The target is a DUF4249 domain-containing protein from Candidatus Ornithobacterium hominis.

Target sequence: MRVLILFFISLLLFSCEEEDICIEGSTPRLVIETVSTSQAPISVDSVQIFRNQGNQDSMIYKGTLSQQYKIPLLLKEAPFTKFTFKIYRKNQIIQDEFIVGYNYKLNYVSKACGYRVLYDSLNVKFKPNFFKKIEVLKPVLDHEAAPHLRFSY

Starting minibinder: SQEEMRRYVRNHLMYYFSVALLGVDEGSEIARMLRQFPDIDNPDVSYERMEELIEVALRYFRQEGDEESLRHLRQLRQMLRQLMAQQQ

Structure prediction before any mutation:
Amino acid sequence: MRVLILFFISLLLFSCEEEDICIEGSTPRLVIETVSTSQAPISVDSVQIFRNQGNQDSMIYKGTLSQQYKIPLLLKEAPFTKFTFKIYRKNQIIQDEFIVGYNYKLNYVSKACGYRVLYDSLNVKFKPNFFKKIEVLKPVLDHEAAPHLRFSY
Amino acid sequence: SQEEMRRYVRNHLMYYFSVALLGVDEGSEIARMLRQFPDIDNPDVSYERMEELIEVALRYFRQEGDEESLRHLRQLRQMLRQLMAQQQ
Repeated sequence: MRVLILFFISLLLFSCEEEDICIEGSTPRLVIETVSTSQAPISVDSVQIFRNQGNQDSMIYKGTLSQQYKIPLLLKEAPFTKFTFKIYRKNQIIQDEFIVGYNYKLNYVSKACGYRVLYDSLNVKFKPNFFKKIEVLKPVLDHEAAPHLRFSY
Repeated sequence: SQEEMRRYVRNHLMYYFSVALLGVDEGSEIARMLRQFPDIDNPDVSYERMEELIEVALRYFRQEGDEESLRHLRQLRQMLRQLMAQQQ
């Protein structure tokens, strides 16, 4: 009885596995800040953000209209990522599309982390709709510490 | 390599088509022309199809007066012609 209890306690201690965990960094996400230019509050029921992945879109965010979004660019060797904002307001769906262009670079981090992707030469193409202006604040995406884009609505 | 060059041409065509579709009305004739080639997302798209798509993109960006895009599209066309010639 007591020997079995000690054996089970020892098994719990061995369950504290030390895996090869990447702690140095992963591929950084694009940081978007949003700024209202209206004097009156704009009421939005919900926001969805979709990322294009070939012939289909993947929902990468569902929530509120936020002052900041962190969204993943594609990890594939491609010169751009396309996004769609769906903004739900009353019985209306407002749709904004934008294309983030860039240079894609593989960055070796470590044996534990493998490769991550870094991006530079960020640029944006969009058609104004809910968002009236998009500015590139930081054209290099190597950290998530500050906004890269500012969306004005 | 040929495969790297093929991917480069295809990926930038996808970019230019995506940009062009932002700029046109959904019901316009040019939007219908751009959507006639939905298989550009297919990684196995033929060189003949890519050549057709380059010509459509060239027409659009010429109408827009976008000289930087036109210069790059002409480079893509030249690269594609090299790939097609190497198939023999």

All structures and binding outcomes here come from computation, and none has been measured.

## Variant 1: Leu22Tyr

Leu22, on the binder's first helix, rests against the target's Glu97, Ile99, Lys125 and Phe126. Compared with the starting design, our first reference, Leu22Tyr is predicted to bind far more weakly. No reliable bound arrangement emerges, perhaps because a rigid ring cannot fit where leucine does.

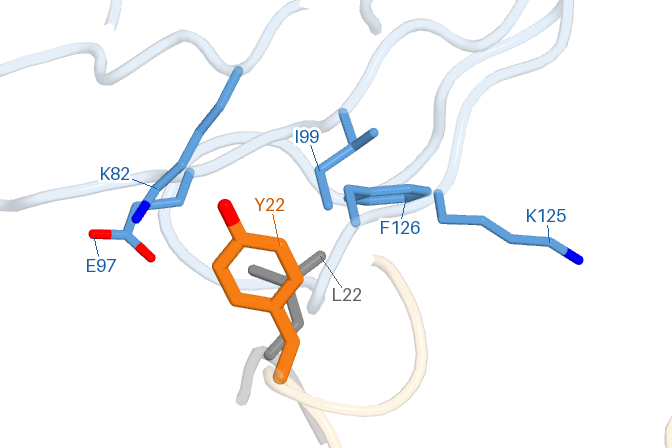
Leu22Tyr near the target's Glu97, Ile99, Lys125 and Phe126, with the old side chain gray, the new one orange and target residues blue. The close-ups each come from a single predicted structure, whose polar contacts are dashed; the description keeps to bonds found in a majority of the models.

## Variant 2: His12Leu + Leu22Tyr

The same mutation is paired with one at His12, which touches the target's Pro79. This binder may well hold the target far less avidly, by prediction. Its placement is again uncertain. Tyr22 alone does as much, so little can be learned about Leu12.

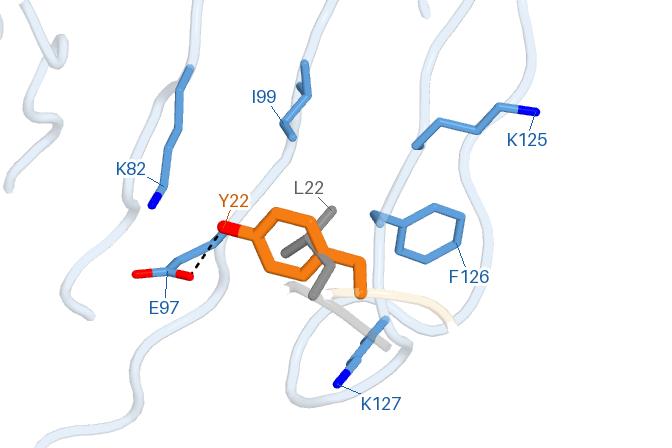
Leu22Tyr beside the target's Ile99, Lys125, Phe126 and Lys127.

## Variant 3: Gly23Phe

Gly23, in the first helix, makes no consistent target contact. Predicted affinity after Gly23Phe improves, and this variant becomes the reference. The ring meets the target's Phe126 and Lys127, probably burying nonpolar surface that glycine cannot reach. Replacing glycine may also steady the helix.

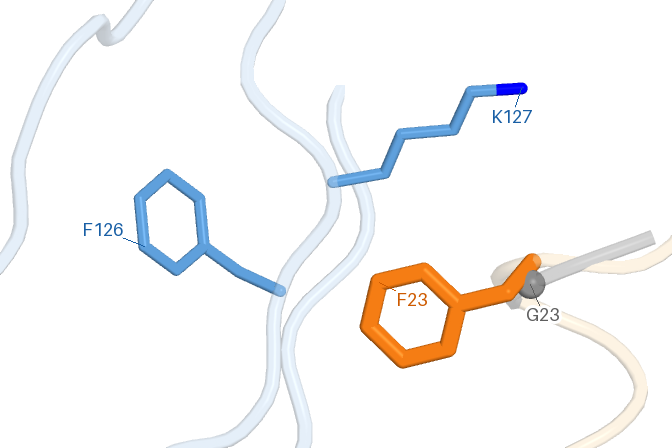
Gly23Phe with the target's Phe126 and Lys127.

## Variant 4: Asn11Arg + Phe23Val + Asp39Asn

Asn11 hydrogen-bonds to the backbone of the target's Glu77 and touches Pro79. Phe23 meets Phe126 and Lys127, while the binder's loop residue Asp39 has no regular partner. Together these mutations weaken modelled binding, so the reference stays.

Arg11 keeps the old contacts and forms a salt bridge to Glu77, as the binder's Arg7 loses its own. Val23 only grazes Lys127, and Asn39 only grazes the target's Asn55. The shorter reach at position 23 is a plausible cause, though it is not isolated.

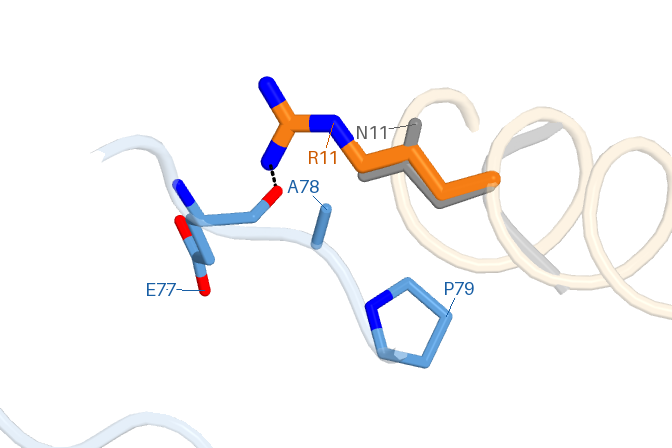
Asn11Arg with the target's Glu77, Ala78 and Pro79.

## Variant 5: Arg7Lys

Arg7, early in the first helix, forms a salt bridge with the target's Glu77. For the Arg7Lys variant, computed binding stays about the same, and the mutation is not kept. Lys7 finds no lasting partner, suggesting that this salt bridge contributes little.

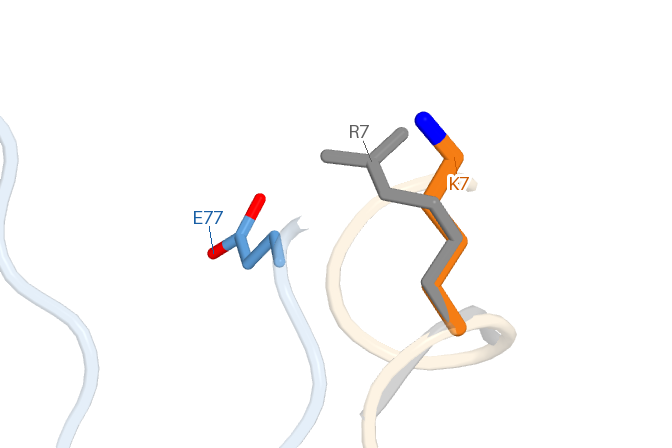
Arg7Lys and the target's Glu77.

## Variant 6: Arg7Tyr

Here an aromatic residue replaces the arginine that pairs with the target's Glu77. Against the reference, predicted binding is far weaker. Tyr7 lies against Glu77 and hydrogen-bonds to its backbone. The binder's Asn11 loses Pro79, while Phe23 gains the target's Lys125. Since Lys7 gives up the salt bridge harmlessly, a likelier explanation is that the ring shifts how the helix sits.

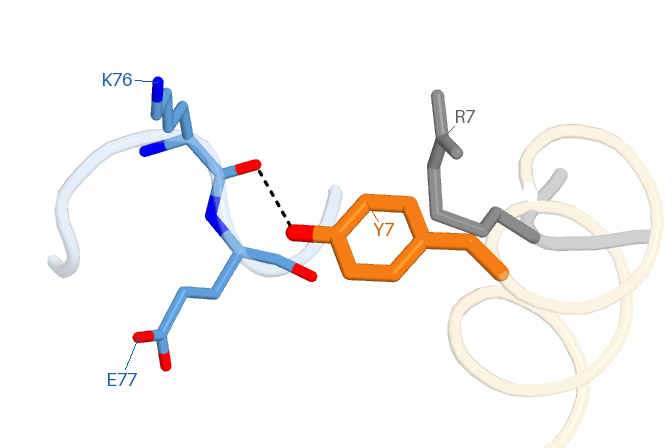
Arg7Tyr with the target's Lys76 and Glu77.

## Variant 7: Ser18Asp + Leu22Phe

Ser18 touches the target's Phe80, and Leu22, a turn further along, contacts Glu97, Ile99 and Lys125. With both mutations, the binder is expected to bind far less avidly. It cannot be placed with confidence. A ring at 22 may again fit poorly, and a carboxylate at 18 may be costly to bury, but the effects cannot be separated.

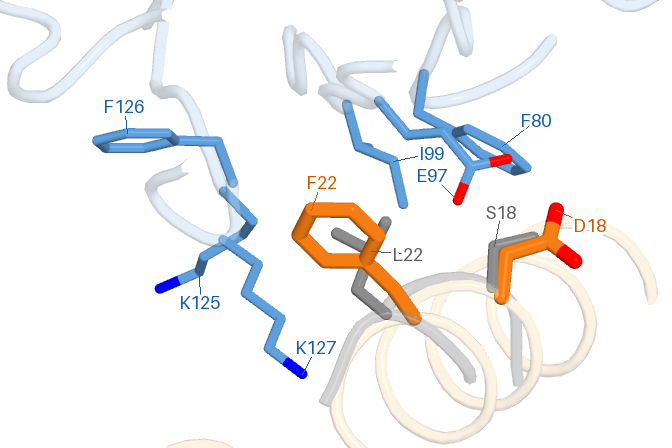
Ser18Asp and Leu22Phe, overlaid on the earlier design's pose, near the target's Phe80, Glu97, Ile99 and Lys125.

## Variant 8: Met14Glu + Asp41Tyr + Tyr47Leu

Met14 leans on the target's Phe80, and Asp41, in a binder loop, touches the target's Gly54. Tyr47, in the third helix, has no persistent contact. Computed affinity after these mutations rises, and all three enter the reference.

Glu14 still meets Phe80, Tyr41 covers both Gly54 and Asn55, and Leu47 remains uninvolved. The binder's Arg10 also comes near the target's like-charged Lys76. Broader contact from Tyr41 could explain the gain, as could Glu14 tempering nearby positive charge, but neither is tested alone.

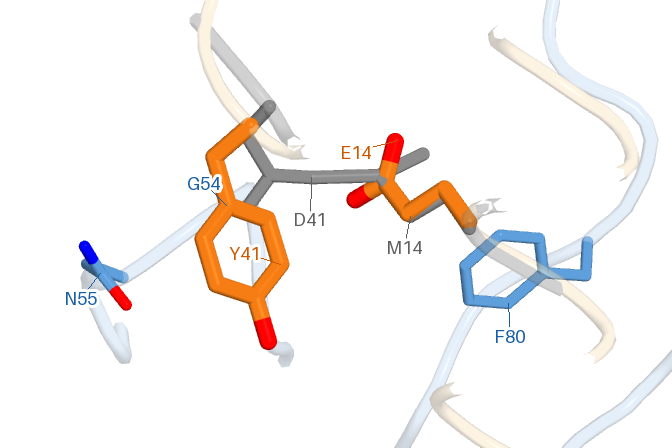
Asp41Tyr and Met14Glu with the target's Gly54, Asn55 and Phe80.

## Variant 9: Phe37His + Ala57Leu

Neither Phe37, in a binder loop, nor Ala57, in the third helix, regularly touches the target. These mutations strengthen predicted binding, and both are carried forward. The new residues make no steady contact either, although the binder's Phe23 now also reaches the target's Lys125. The contacts hardly explain the gain, which may arise within the binder's own fold.

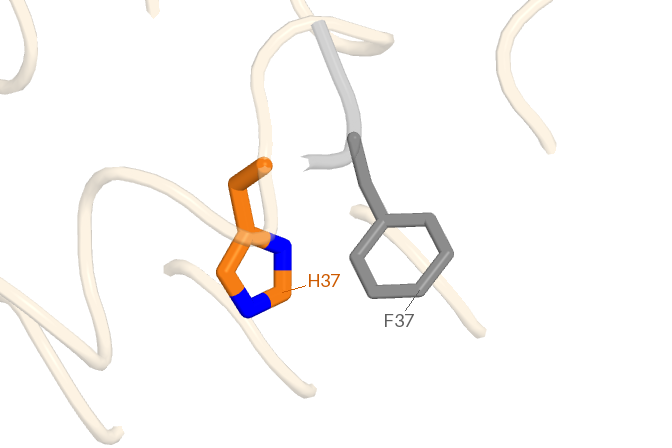
Phe37His, with the old binder overlaid on the new pose and no target residue near enough to draw.

## Variant 10: Phe23Leu + Met33Leu

Phe23 spans the target's Lys125, Phe126 and Lys127, while Met33, in the second helix, has no consistent target partner. For this variant, binding probably persists at about the same predicted level, and the reference stands. Leu23 only brushes Phe126 and Lys127, Leu33 remains uninvolved, and Arg7 loses its salt bridge. A ring at 23 therefore seems dispensable in this setting.

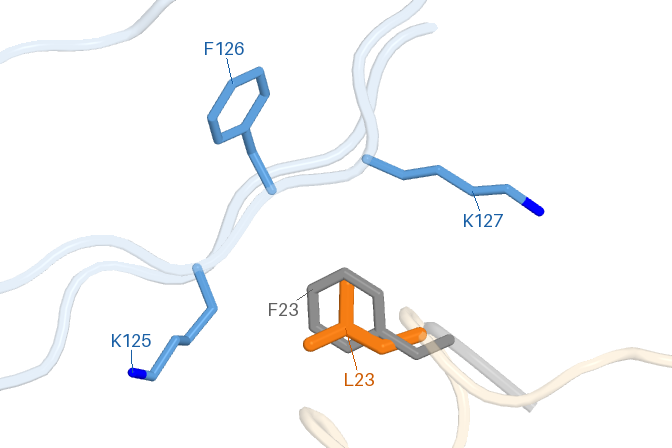
Phe23Leu with the target's Lys125, Phe126 and Lys127.

## Variant 11: His12Ile + Glu14His + Tyr15Trp

His12 touches the target's Pro79, Glu14 touches Phe80, and Tyr15 lies against Phe80 and Ile99. Relative to the reference, modelled binding is far weaker.

Ile12 loses Pro79, His14 keeps Phe80, and Trp15 adds the target's Gly101 and Lys125. The binder's Arg7 and Asn11 both lose their bonds to Glu77. The larger ring may lever the helix away from that loop, though the other mutations could share the blame.

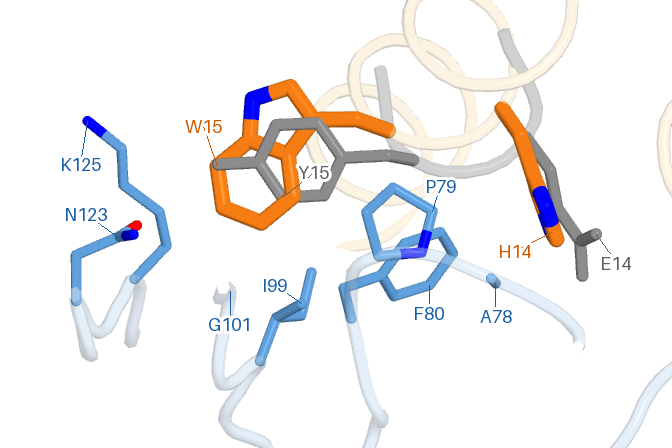
Tyr15Trp and Glu14His near the target's Pro79, Phe80, Ile99, Gly101 and Lys125.

## Variant 12: Ser18Arg + Phe23Tyr

Ser18 contacts the target's Phe80, and Phe23 covers Lys125 through Lys127. With these mutations, the binder is expected to bind much as before, and neither is adopted.

Arg18 hydrogen-bonds to the target's Asn52 and the backbone of Gly54, and lies against Phe80 and Lys82. Tyr23 keeps the old contacts and bonds to the Phe126 backbone. Repulsion between Arg18 and Lys82, plus the cost of stripping water from polar groups, may cancel the new bonds.

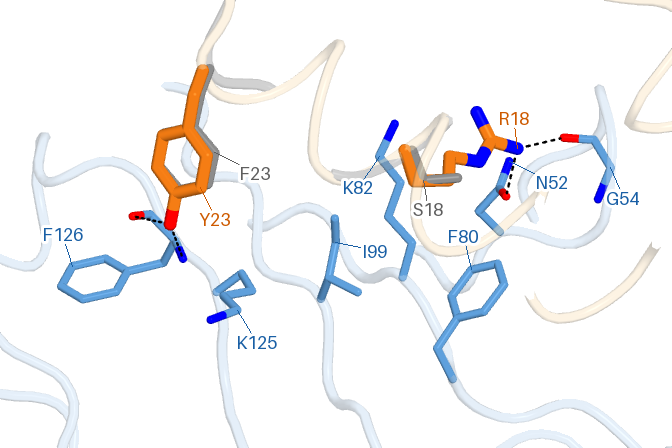
Ser18Arg and Phe23Tyr with the target's Asn52, Gly54, Phe80, Lys82 and Phe126.

## Variant 13: Arg10Asn + Asn11Ile + Tyr15Leu

Arg10 has no stable contact, Asn11 engages the target's Glu77 backbone and Pro79, and Tyr15 meets Phe80 and Ile99. Predicted affinity after these mutations is greatly reduced.

Asn10 stays uninvolved. Ile11 touches Ala78 and Pro79, but its side chain cannot hydrogen-bond. Leu15 contacts Pro79 and Phe80 and misses Ile99. Further along the binder, Ser18 loses Phe80 and Phe23 loses Lys127, suggesting that the whole helix sits less well.

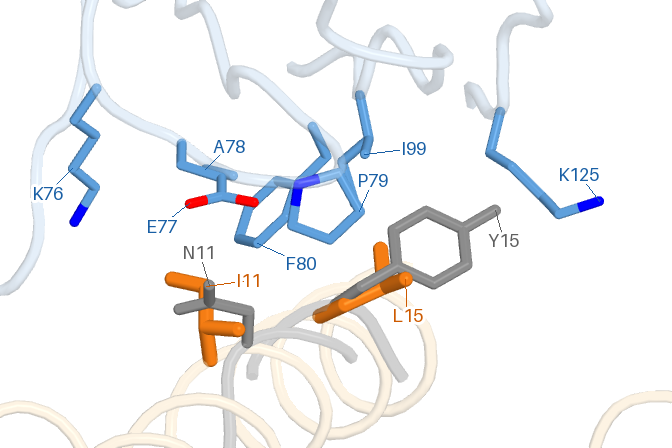
Asn11Ile and Tyr15Leu near the target's Glu77, Ala78, Pro79, Phe80 and Ile99.

## Variant 14: Glu14Arg + Tyr15Arg + Phe23Met

Glu14 and Tyr15 share the target's Phe80, Tyr15 also reaches Ile99, and Phe23 covers Lys125 through Lys127. This combination sharply weakens computed binding.

Arg14 keeps Phe80, Arg15 trades Ile99 for Pro79, and Met23 retains only Phe126. The binder's Leu22 loses Lys125 and Phe126, and Tyr41 loses Gly54. Added positive charge probably suits this lysine-flanked, nonpolar patch poorly, although no single mutation is isolated.

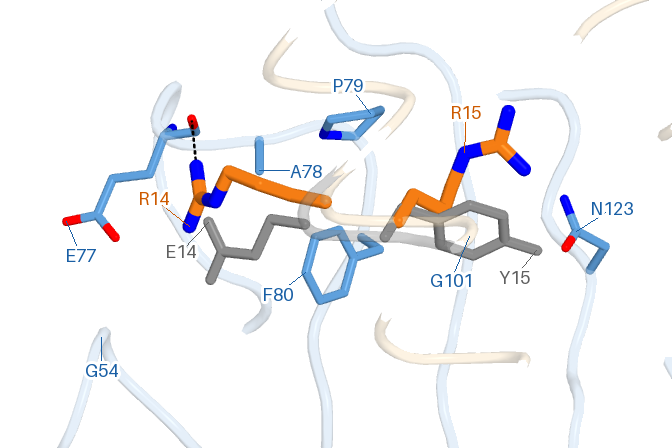
Tyr15Arg and Glu14Arg near the target's Glu77, Pro79 and Phe80.

## Variant 15: Val19Ile

Val19, on the first helix, touches the target's Ile99 and Lys125. For Val19Ile, predicted binding is essentially unchanged, and valine stays. Ile19 keeps Lys125 but not Ile99, while the binder's Tyr15 gains Pro79. The extra carbon seems to rearrange the contacts without net benefit.

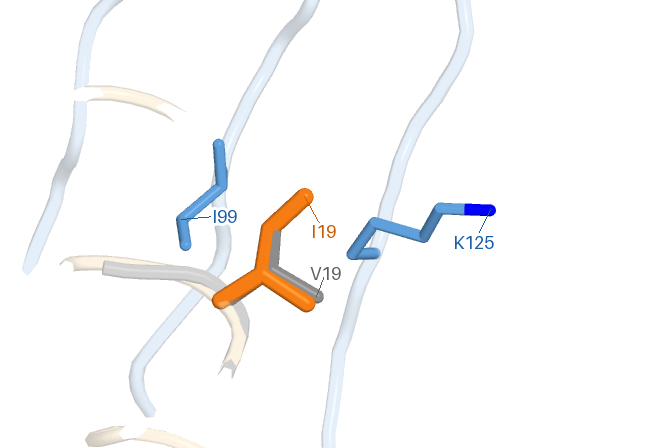
Val19Ile with the target's Ile99 and Lys125.

## Variant 16: Asn11Trp + Tyr15Ser + Leu22Tyr

Asn11 engages the target's Glu77 and Pro79, and Tyr15 meets Phe80 and Ile99. Leu22 contacts Glu97, Ile99, Lys125 and Phe126, and its backbone hydrogen-bonds to Lys127. Beside the reference, this variant is predicted to bind far more weakly. No trustworthy complex emerges. Tyr22 could account for that alone, so the effects of Trp11 and Ser15 remain unknown.

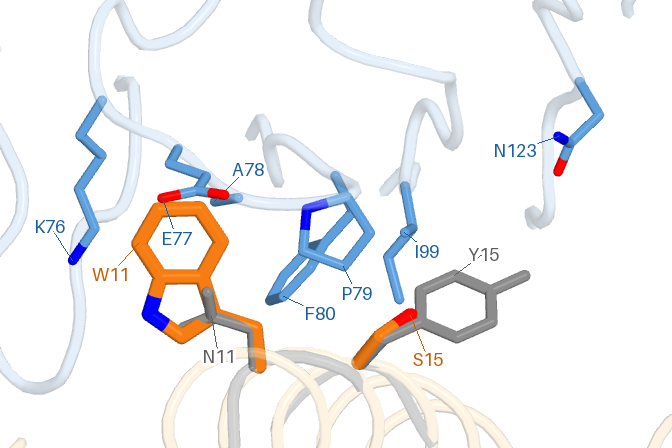
Asn11Trp and Tyr15Ser, overlaid on the earlier design's pose, near the target's Glu77, Pro79, Phe80 and Ile99.

## Variant 17: Arg7Asn + Phe23Tyr + Tyr41Phe

Arg7 pairs with the target's Glu77, Phe23 spans Lys125 through Lys127, and Tyr41 covers Gly54 and Asn55. With these mutations, the binder is expected to bind about as avidly, so the reference remains.

Asn7 has no lasting partner, and the binder's Asn11 loses Pro79. Tyr23 gives up Lys127 but hydrogen-bonds to the Phe126 backbone. Phe41 keeps the old contacts, suggesting that the hydroxyl there matters little.

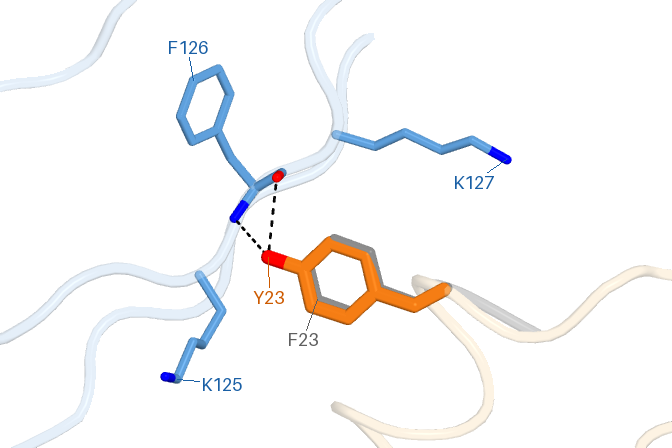
Phe23Tyr with the target's Lys125, Phe126 and Lys127.

## Variant 18: Val19Ile + Phe23Tyr + Tyr41Ile

Val19 touches the target's Ile99 and Lys125, Phe23 spans Lys125 through Lys127, and Tyr41 meets Gly54 and Asn55. Modelled affinity after these mutations is about the same, and none is kept.

Ile19 loses Ile99, Tyr23 again swaps Lys127 for a bond to the Phe126 backbone, and Ile41 retains only Asn55. The binder's Tyr15 gains Pro79 and a hydrogen bond to the target's Asn123, while Arg7 loses its salt bridge. Gains and losses appear to balance.

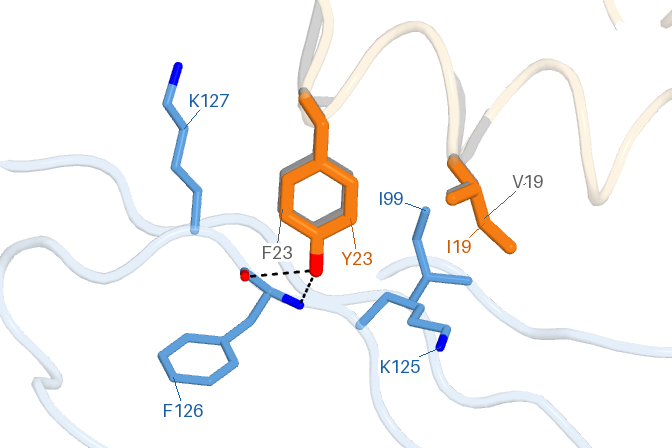
Phe23Tyr and Val19Ile with the target's Ile99, Lys125, Phe126 and Lys127.

## The resulting design

The best design is variant 9, carrying Met14Glu + Gly23Phe + Phe37His + Asp41Tyr + Tyr47Leu + Ala57Leu. It is predicted to bind far better than the start, with a confidently modelled interface.

Final sequence: SQEEMRRYVRNHLEYYFSVALLFVDEGSEIARMLRQHPDIYNPDVSLERMEELIEVLLRYFRQEGDEESLRHLRQLRQMLRQLMAQQQ

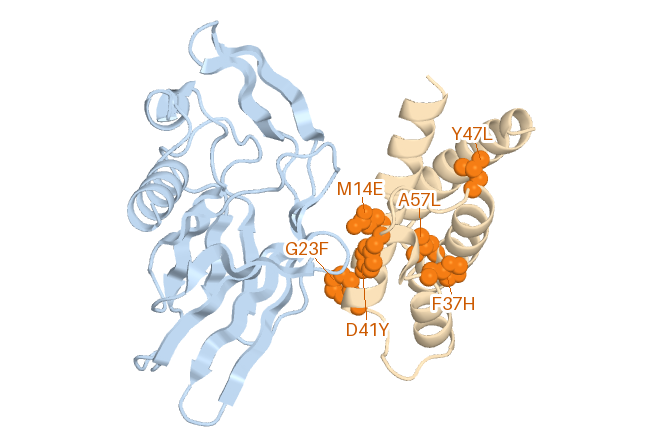
The final complex, with the target pale blue, the binder pale orange and side chains that differ from the start as orange spheres.

The predictions favor a first helix laid across the target's Pro79, Phe80, Ile99 and Lys125 through Lys127. Leucine is preferred at binder position 22, where every variant with an aromatic ring loses a reliable pose. Tyr15 against Phe80 and Ile99, and Asn11 bonded to the Glu77 backbone, also look worth keeping, though they are only ever changed alongside other residues.

At binder position 23, the predictions favor a sizeable side chain over glycine: phenylalanine, with tyrosine or leucine tolerated. Valine or isoleucine suits 19, and tyrosine, phenylalanine or isoleucine can serve at 41, beside the target's Asn55. His12, Glu14 and Ser18 line Pro79 and Phe80, with arginine also tolerated at 18.

The salt bridge from binder position 7 appears optional, but tyrosine there is best avoided, as are rings at 22 and, less certainly, aspartate at 18 or paired arginines at 14 and 15. Extra hydrogen bonds bring no predicted gain by themselves, and preserving the fit of the helix appears to matter more.